How does a protein grip a surface that is partly oily and heavily charged? This site, on a polymerase nucleotidyl transferase domain-containing protein from Aurantimonadaceae, mixes nonpolar side chains and strand backbone with many acidic residues and a few basic ones. A binder has to cover some of these groups without stranding polar atoms away from water.

The target sequence is: MAAVTISERKTREAARRSQAAARVAARLQNFARDEGGRFVLFGSAARGTMSYKSDFDVLVDFPLEREHAAFAFLEDLCRSEGLDLDALTLRTMSEVFLHRNQADLRVLA

The starting nanobody is: QVQLVESGGGSVQAGGSLRLSCAASGKTDSLLRVGWFRQAPGKEREGVAALMTITGRTYYADSVKGRFTVSLDNAKNTVYLQMNSLKPEDTALYYCAAAVSVSGSPLDPDQYNYWGQGTQVTVSA

Computed backbone of the complex, before any changes:
Amino acid sequence: MAAVTISERKTREAARRSQAAARVAARLQNFARDEGGRFVLFGSAARGTMSYKSDFDVLVDFPLEREHAAFAFLEDLCRSEGLDLDALTLRTMSEVFLHRNQADLRVLA
Amino acid sequence: QVQLVESGGGSVQAGGSLRLSCAASGKTDSLLRVGWFRQAPGKEREGVAALMTITGRTYYADSVKGRFTVSLDNAKNTVYLQMNSLKPEDTALYYCAAAVSVSGSPLDPDQYNYWGQGTQVTVSA
Repeated sequence: MAAVTISERKTREAARRSQAAARVAARLQNFARDEGGRFVLFGSAARGTMSYKSDFDVLVDFPLEREHAAFAFLEDLCRSEGLDLDALTLRTMSEVFLHRNQADLRVLA
Repeated sequence: QVQLVESGGGSVQAGGSLRLSCAASGKTDSLLRVGWFRQAPGKEREGVAALMTITGRTYYADSVKGRFTVSLDNAKNTVYLQMNSLKPEDTALYYCAAAVSVSGSPLDPDQYNYWGQGTQVTVSA
């Protein structure tokens, strides 16, 4: 039997990350609807084009009193699915960043 | 802008304790992660402990688990590292660091945006 190539391993990991991201996004949407906030995916996660090394890029936009629960939920879910979380809040976002990522946003609420 | 200033370093005998402090100023509400790193002569900087500012969740290097505790006092904008049962191997320059995003390993120095100047800890046998 032929050995798995580096290219094949990268392709399998990209598919795994994309499938995991879809499961995580669905659960994030349910949480946001139920708890009165939103998660906003950006980058390759929003596009559905995750590579073998892509981060799962998420803006966490919840009222302060629900932020703890939202971050805990997001972190635990990404850990269980083997995704590399990259999370931000509006307090750390710049206008330039939001402008450059406009076309790649996917709101989960 | 965030500024970090460490204090509390010094010399102790093995088995002793020290508490390091890191005073944060500036836009501290933008910080999502704070951490402690250390560097011994001739070695790479390594993560020691980290704390997620929103959840309070903590992370520790295996070499310090059970001996070191990271904590945050939000009222004082100060991060602490309580170091107990110190060993000569803990001798290093200790740095406070902070990040504005949750990205990568909490103990990876490349994931941190702001750094203090460091405080020396020396543990003698």

Numbering runs sequentially along each chain, with no antibody scheme. All structures here, and all judgments of whether a change strengthens, weakens or preserves binding, come from computation rather than measurement. Each mutant is compared with the reference, the best design up to that point.

What happens with L to Y at position 32, V to L at position 100 and S to Y at position 101? The mutant is predicted to bind far worse. In the reference, L32 of CDR1 rests against target F71, L88 and T89. In CDR3, V100 meets target T92 and S101 skims the strand at D86 to L88. The mutant has no reliable pose; the larger side chains may crowd the interface.

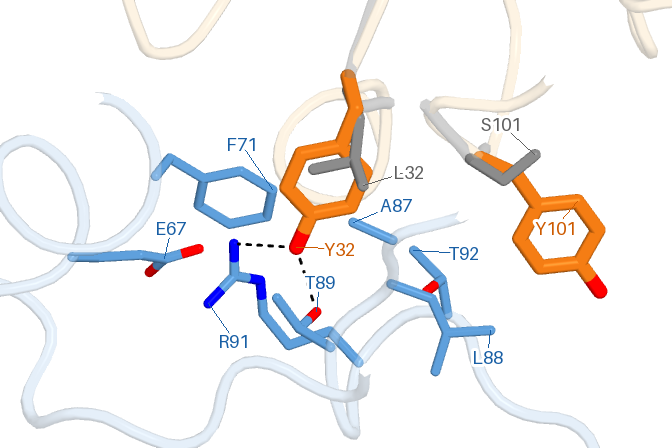
L to Y at position 32 and S to Y at position 101, with old side chains gray, new ones orange and target residues, including F71, L88 and T89, blue. Dashes in these pictures mark polar contacts in a single prediction; the text follows the consensus of the predictions, so the two can differ.

How about T to E at position 55 with V to A at position 102? The pair is computed to be highly unfavorable. T55 of CDR2 lies against target F71 and A72 and makes a backbone hydrogen bond to H68, while V102 of CDR3 pairs with the backbone of target A87. The new contacts are uncertain, but glutamate could be repelled by this acidic helix, and alanine offers less nonpolar surface.

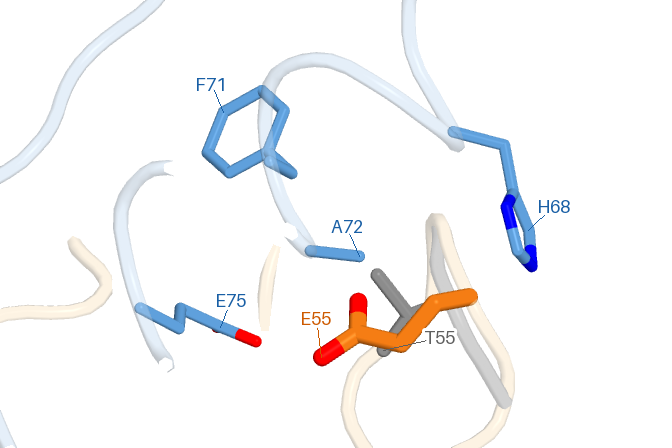
T to E at position 55, laid onto the earlier pose beside target H68, F71, A72 and E75.

What follows from V to I at position 102 and G to S at position 104? This mutant outperforms in silico by a wide margin and becomes the reference. I102 keeps the backbone bond to target A87 and now reaches F71. Where glycine only grazed target L85, S104 pairs with its backbone, hydrogen-bonds to the main chain of L83 and L85, and contacts D84. A firmer hold of CDR3 on the strand plausibly outweighs the contacts that binder D29 and V100 lose with target R91 and T92, though neither mutation can be credited alone.

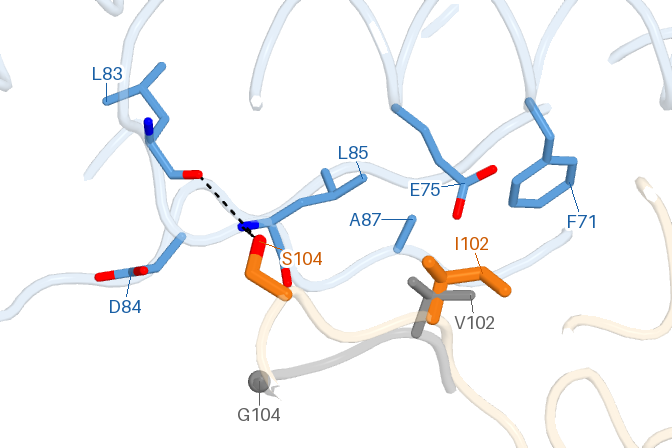
V to I at position 102 and G to S at position 104, with target F71, L83, D84, L85 and A87.

What about L to I at position 32, I to F at position 102 and S to Y at position 104? Together they are predicted to destabilize the complex severely. The mutant cannot be placed with confidence. Aromatic rings may not fit where I102 meets target F71 and S104 bonds to the strand, and isoleucine's earlier branching could also disturb the fit of position 32 against target L88 and T89.

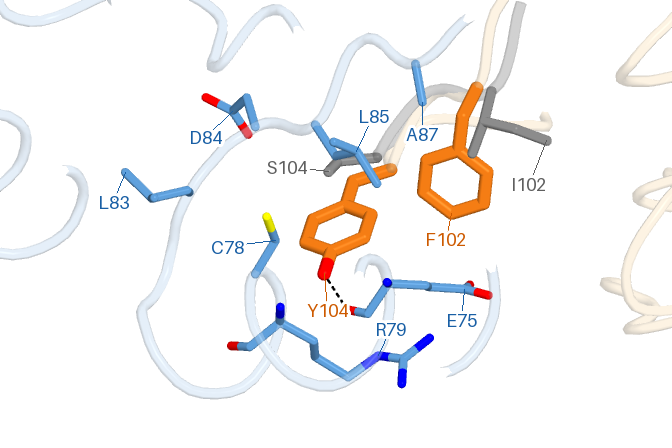
I to F at position 102 and S to Y at position 104, with target E75, R79, L85 and A87.

How does T to Y at position 55 fare with S to L at position 103? The combination is predicted to be strongly deleterious. T55 sits against target F71 and A72, whereas S103 of CDR3 only brushes L85. Both replacements add bulk that may hinder docking, but no dependable pose shows where.

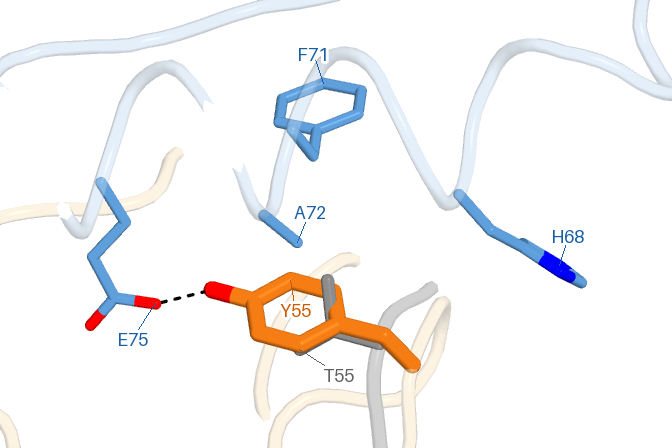
T to Y at position 55, with target H68, F71, A72 and E75.

What comes of L to Y at position 32 with S to G at position 104? The mutant underperforms badly in silico, and its position on the target is unresolved. Glycine removes the hydroxyl that bonds to the backbone of target L83 and L85. The starting design docks with that same glycine, so suspicion also falls on tyrosine's fit at target F71, L88 and T89.

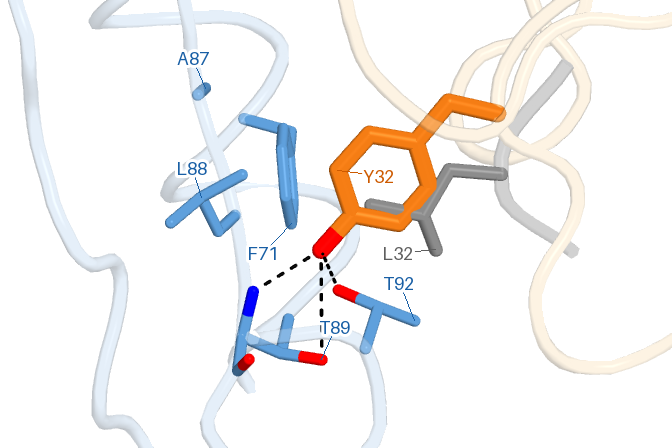
L to Y at position 32, with target F71, L88 and T89.

And T to F at position 55 with I to V at position 102? Predicted binding is much worse, with no trustworthy pose. Valine restores the starting residue, which does not reach target F71. Since the starting design still docks, the ring at position 55 may add trouble of its own beside target F71 and A72.

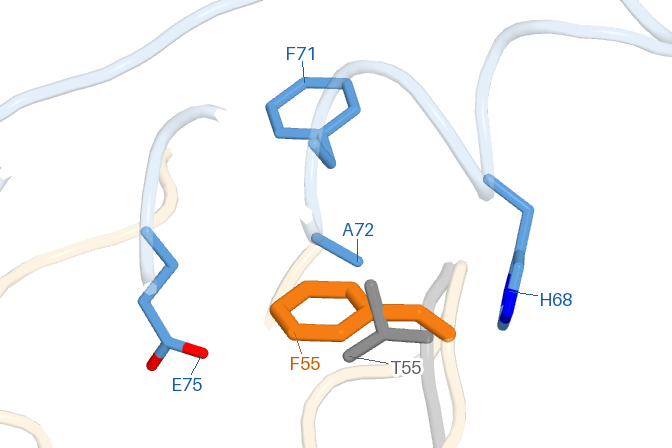
T to F at position 55, with target H68, F71, A72 and E75.

What is the effect of M to D at position 52 and S to G at position 104? The pair is computed to be very unfavorable. M52 of CDR2 lies at the fringe of target E75, so aspartate could bring like charges together, while glycine again gives up serine's hydroxyl. With the mutant's placement uncertain, both explanations are tentative.

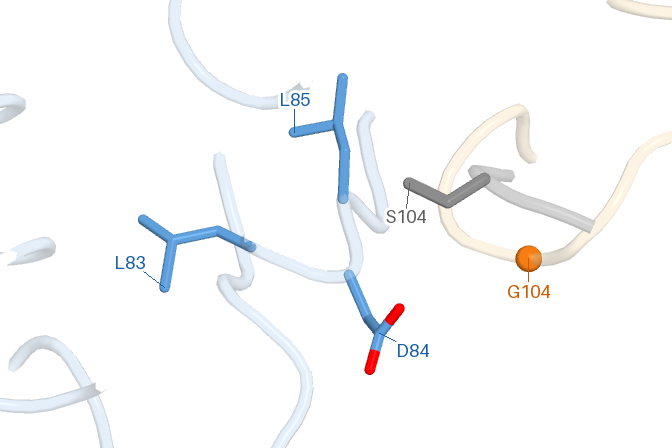
S to G at position 104, laid onto the earlier pose beside target L83, D84 and L85.

What do R to W at position 57 and S to Q at position 104 do? They are predicted to destabilize the complex greatly. R57 of CDR2 forms salt bridges with target E75 and D76, despite the nearby positive charge of target R79. Tryptophan cannot replace that pairing, and glutamine may be too long for serine's place on the strand. No convincing pose emerges.

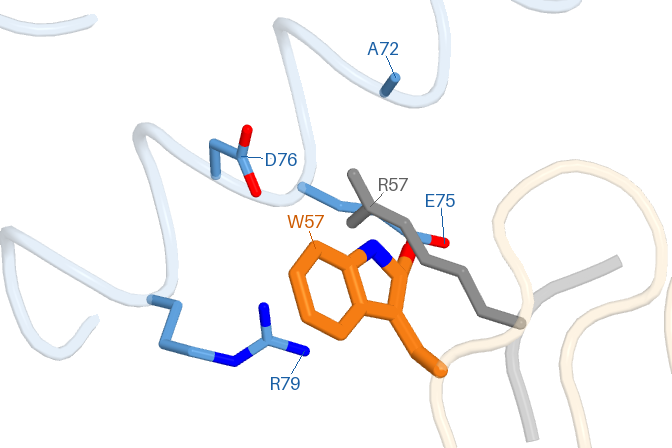
R to W at position 57, with target A72, E75, D76 and R79.

How do S to R at position 105 and P to Y at position 106 compare? They are predicted to be beneficial, and both enter the reference. Neither original CDR3 residue holds a steady contact, nor does Y106, but R105 forms a salt bridge with target D55. That pairing is a plausible source of the gain, although replacing proline could also reshape the loop. Binder D29 regains its bond to target R91, while L32 loses F71 and S104 loses L83.

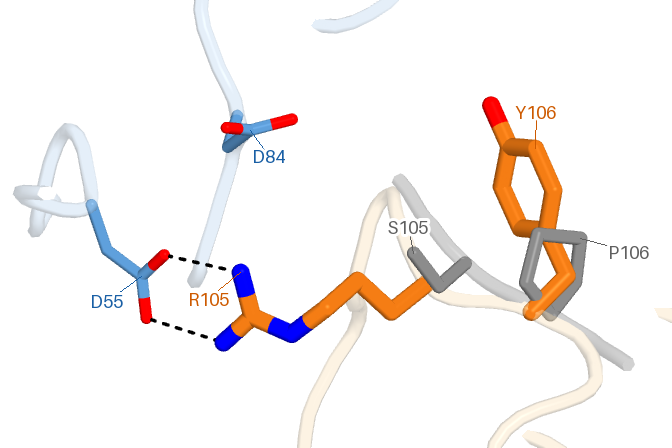
S to R at position 105 and P to Y at position 106, with target D55 and D84.

What results from D to F at position 29, R to Q at position 33 and Q to K at position 111? The mutant is predicted to bind better and becomes the reference. In CDR1, F29 trades a backbone bond to target R91 for contact with T92, and position 33 has no lasting contact either way. In CDR3, K111 pairs with target D55 and D86, which glutamine did not engage, and this charge matching probably helps. Binder Y59 also gains a hydrogen bond to target E75, though R105 moves near the like charge of target R17.

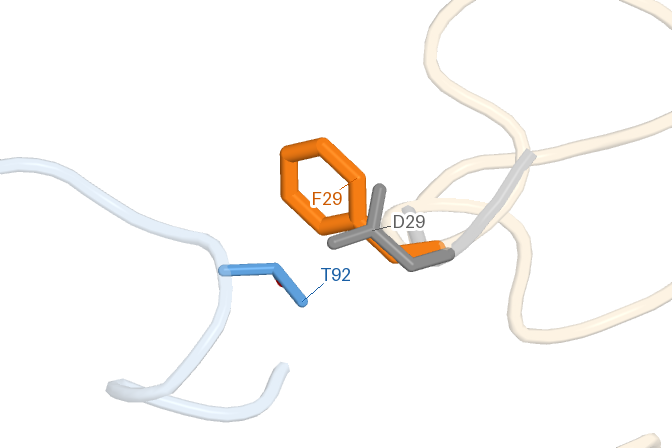
D to F at position 29, with target T92.

What about T to Q at position 55 and S to W at position 103? This mutant underperforms in silico. Q55 exchanges threonine's contact with target F71 and A72 for hydrogen bonds to H68 and E75. W103 leans on target D86, and binder K111 loses its salt bridge there. The new interactions apparently fail to repay those losses.

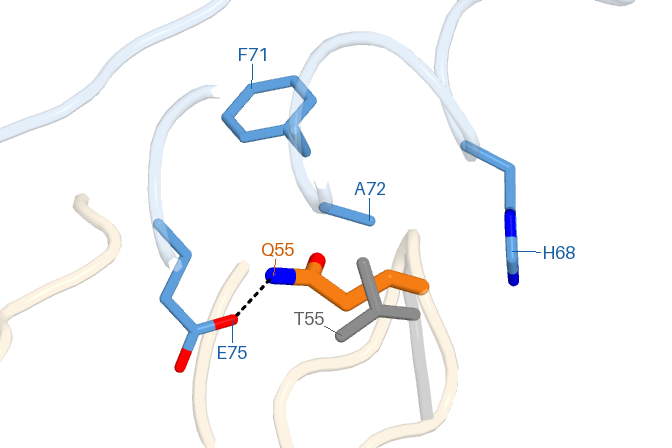
T to Q at position 55, with target H68, F71, A72 and E75.

Where do I to R at position 54 and S to A at position 104 lead? The pair is predicted to be deleterious. I54 of CDR2 rests against target E67 and F71; arginine keeps F71, forms a salt bridge with E67 and adds a backbone bond to H68. A104 retains backbone pairing with target L85 but lacks the hydroxyl bond, and binder R105 loses its snug contact with target D84. The looser CDR3 may cost more than arginine gains.

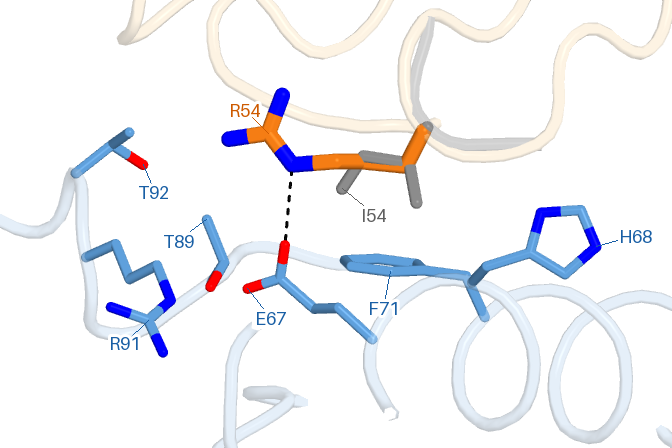
I to R at position 54, with target E67, H68 and F71.

What happens with I to L at position 54, S to T at position 101 and S to N at position 104? The set is computed to be unfavorable. L54 keeps target F71 but loses E67, and T101 meets target L88 as serine does. N104 preserves serine's contacts and adds a bond to the backbone of target L83. However, binder R105 and K111 lose salt bridges to target D84 and D86 respectively, which may explain the decline even though R105 leaves target R17.

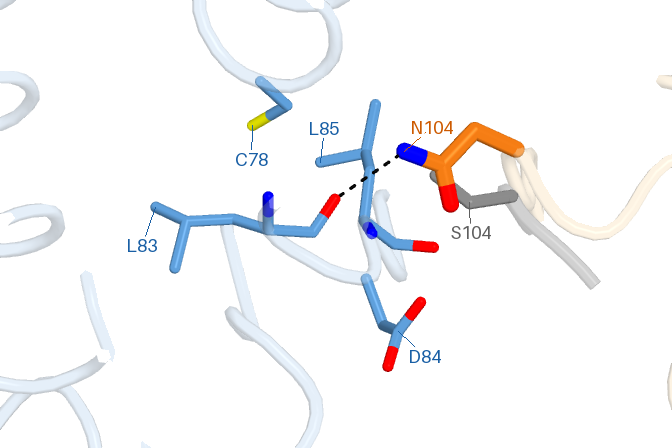
S to N at position 104, with target L83, D84 and L85.

How does F to W at position 29 fare with M to N at position 52? The change is predicted to be neutral, so the reference stands. W29 shifts from target T92 to R91, touching it and making a backbone hydrogen bond. N52 turns a marginal contact with target E75 into a hydrogen bond. These exchanges may simply balance out.

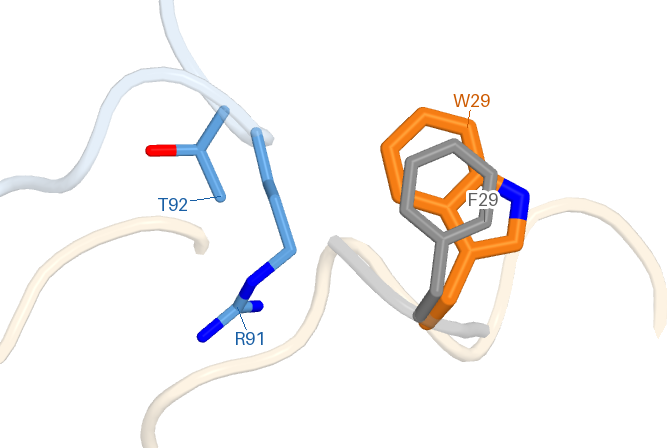
F to W at position 29, with target R91 and T92.

And S to Q at position 30 with V to G at position 100? Predicted binding is about the same, and neither mutation is kept. Before and after, position 30 of CDR1 only grazes target T92 and position 100 only grazes L88, so these side chains probably contribute little here.

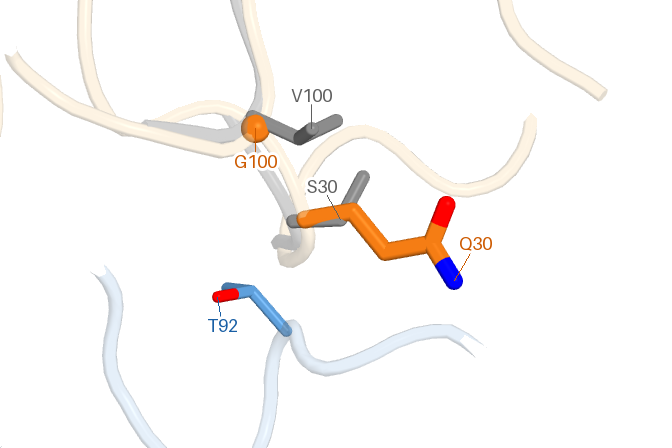
S to Q at position 30 and V to G at position 100, with target T92.

The best design overall is the mutant that introduced F29, Q33 and K111, and it also carries I102, S104, R105 and Y106. It has a confidently modelled interface and is predicted to bind far better than the starting nanobody.

Its sequence is: QVQLVESGGGSVQAGGSLRLSCAASGKTFSLLQVGWFRQAPGKEREGVAALMTITGRTYYADSVKGRFTVSLDNAKNTVYLQMNSLKPEDTALYYCAAAVSISSRYLDPDKYNYWGQGTQVTVSA

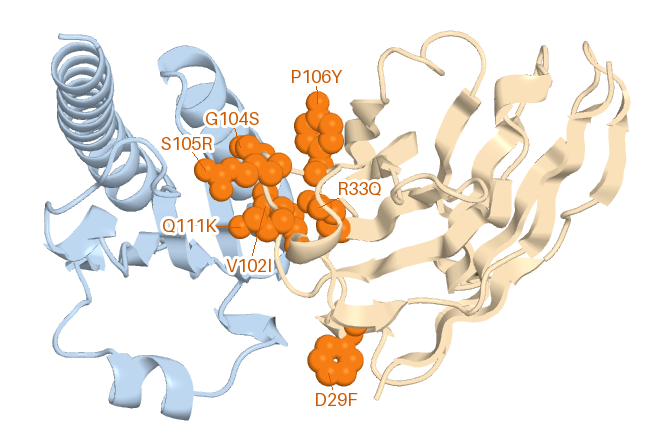
The final complex, with the target pale blue, the binder pale orange and side chains that differ from the start as orange spheres.

What does this target want from a binder? The predictions favor a CDR3 that pairs with the target's backbone at L85 and A87, using isoleucine at position 102 to reach F71 and a small hydroxyl-bearing serine at 104. They favor positive binder residues facing the target's acids: R57 at E75 and D76, R105 at D55 and D84, and K111 at D55 and D86. Moderately sized side chains complete the fit, with binder L32 on target L88 and T89, and binder I54 and T55 on target F71. Binder positions 29, 30 and 100 appear more forgiving.

The predictions argue against aromatic rings at binder positions 32, 55, 102 and 104, acids at 52 and 55, and new contacts that come at the expense of existing salt bridges. Because every mutant combines mutations, these preferences are inferred from patterns and not established for any single residue.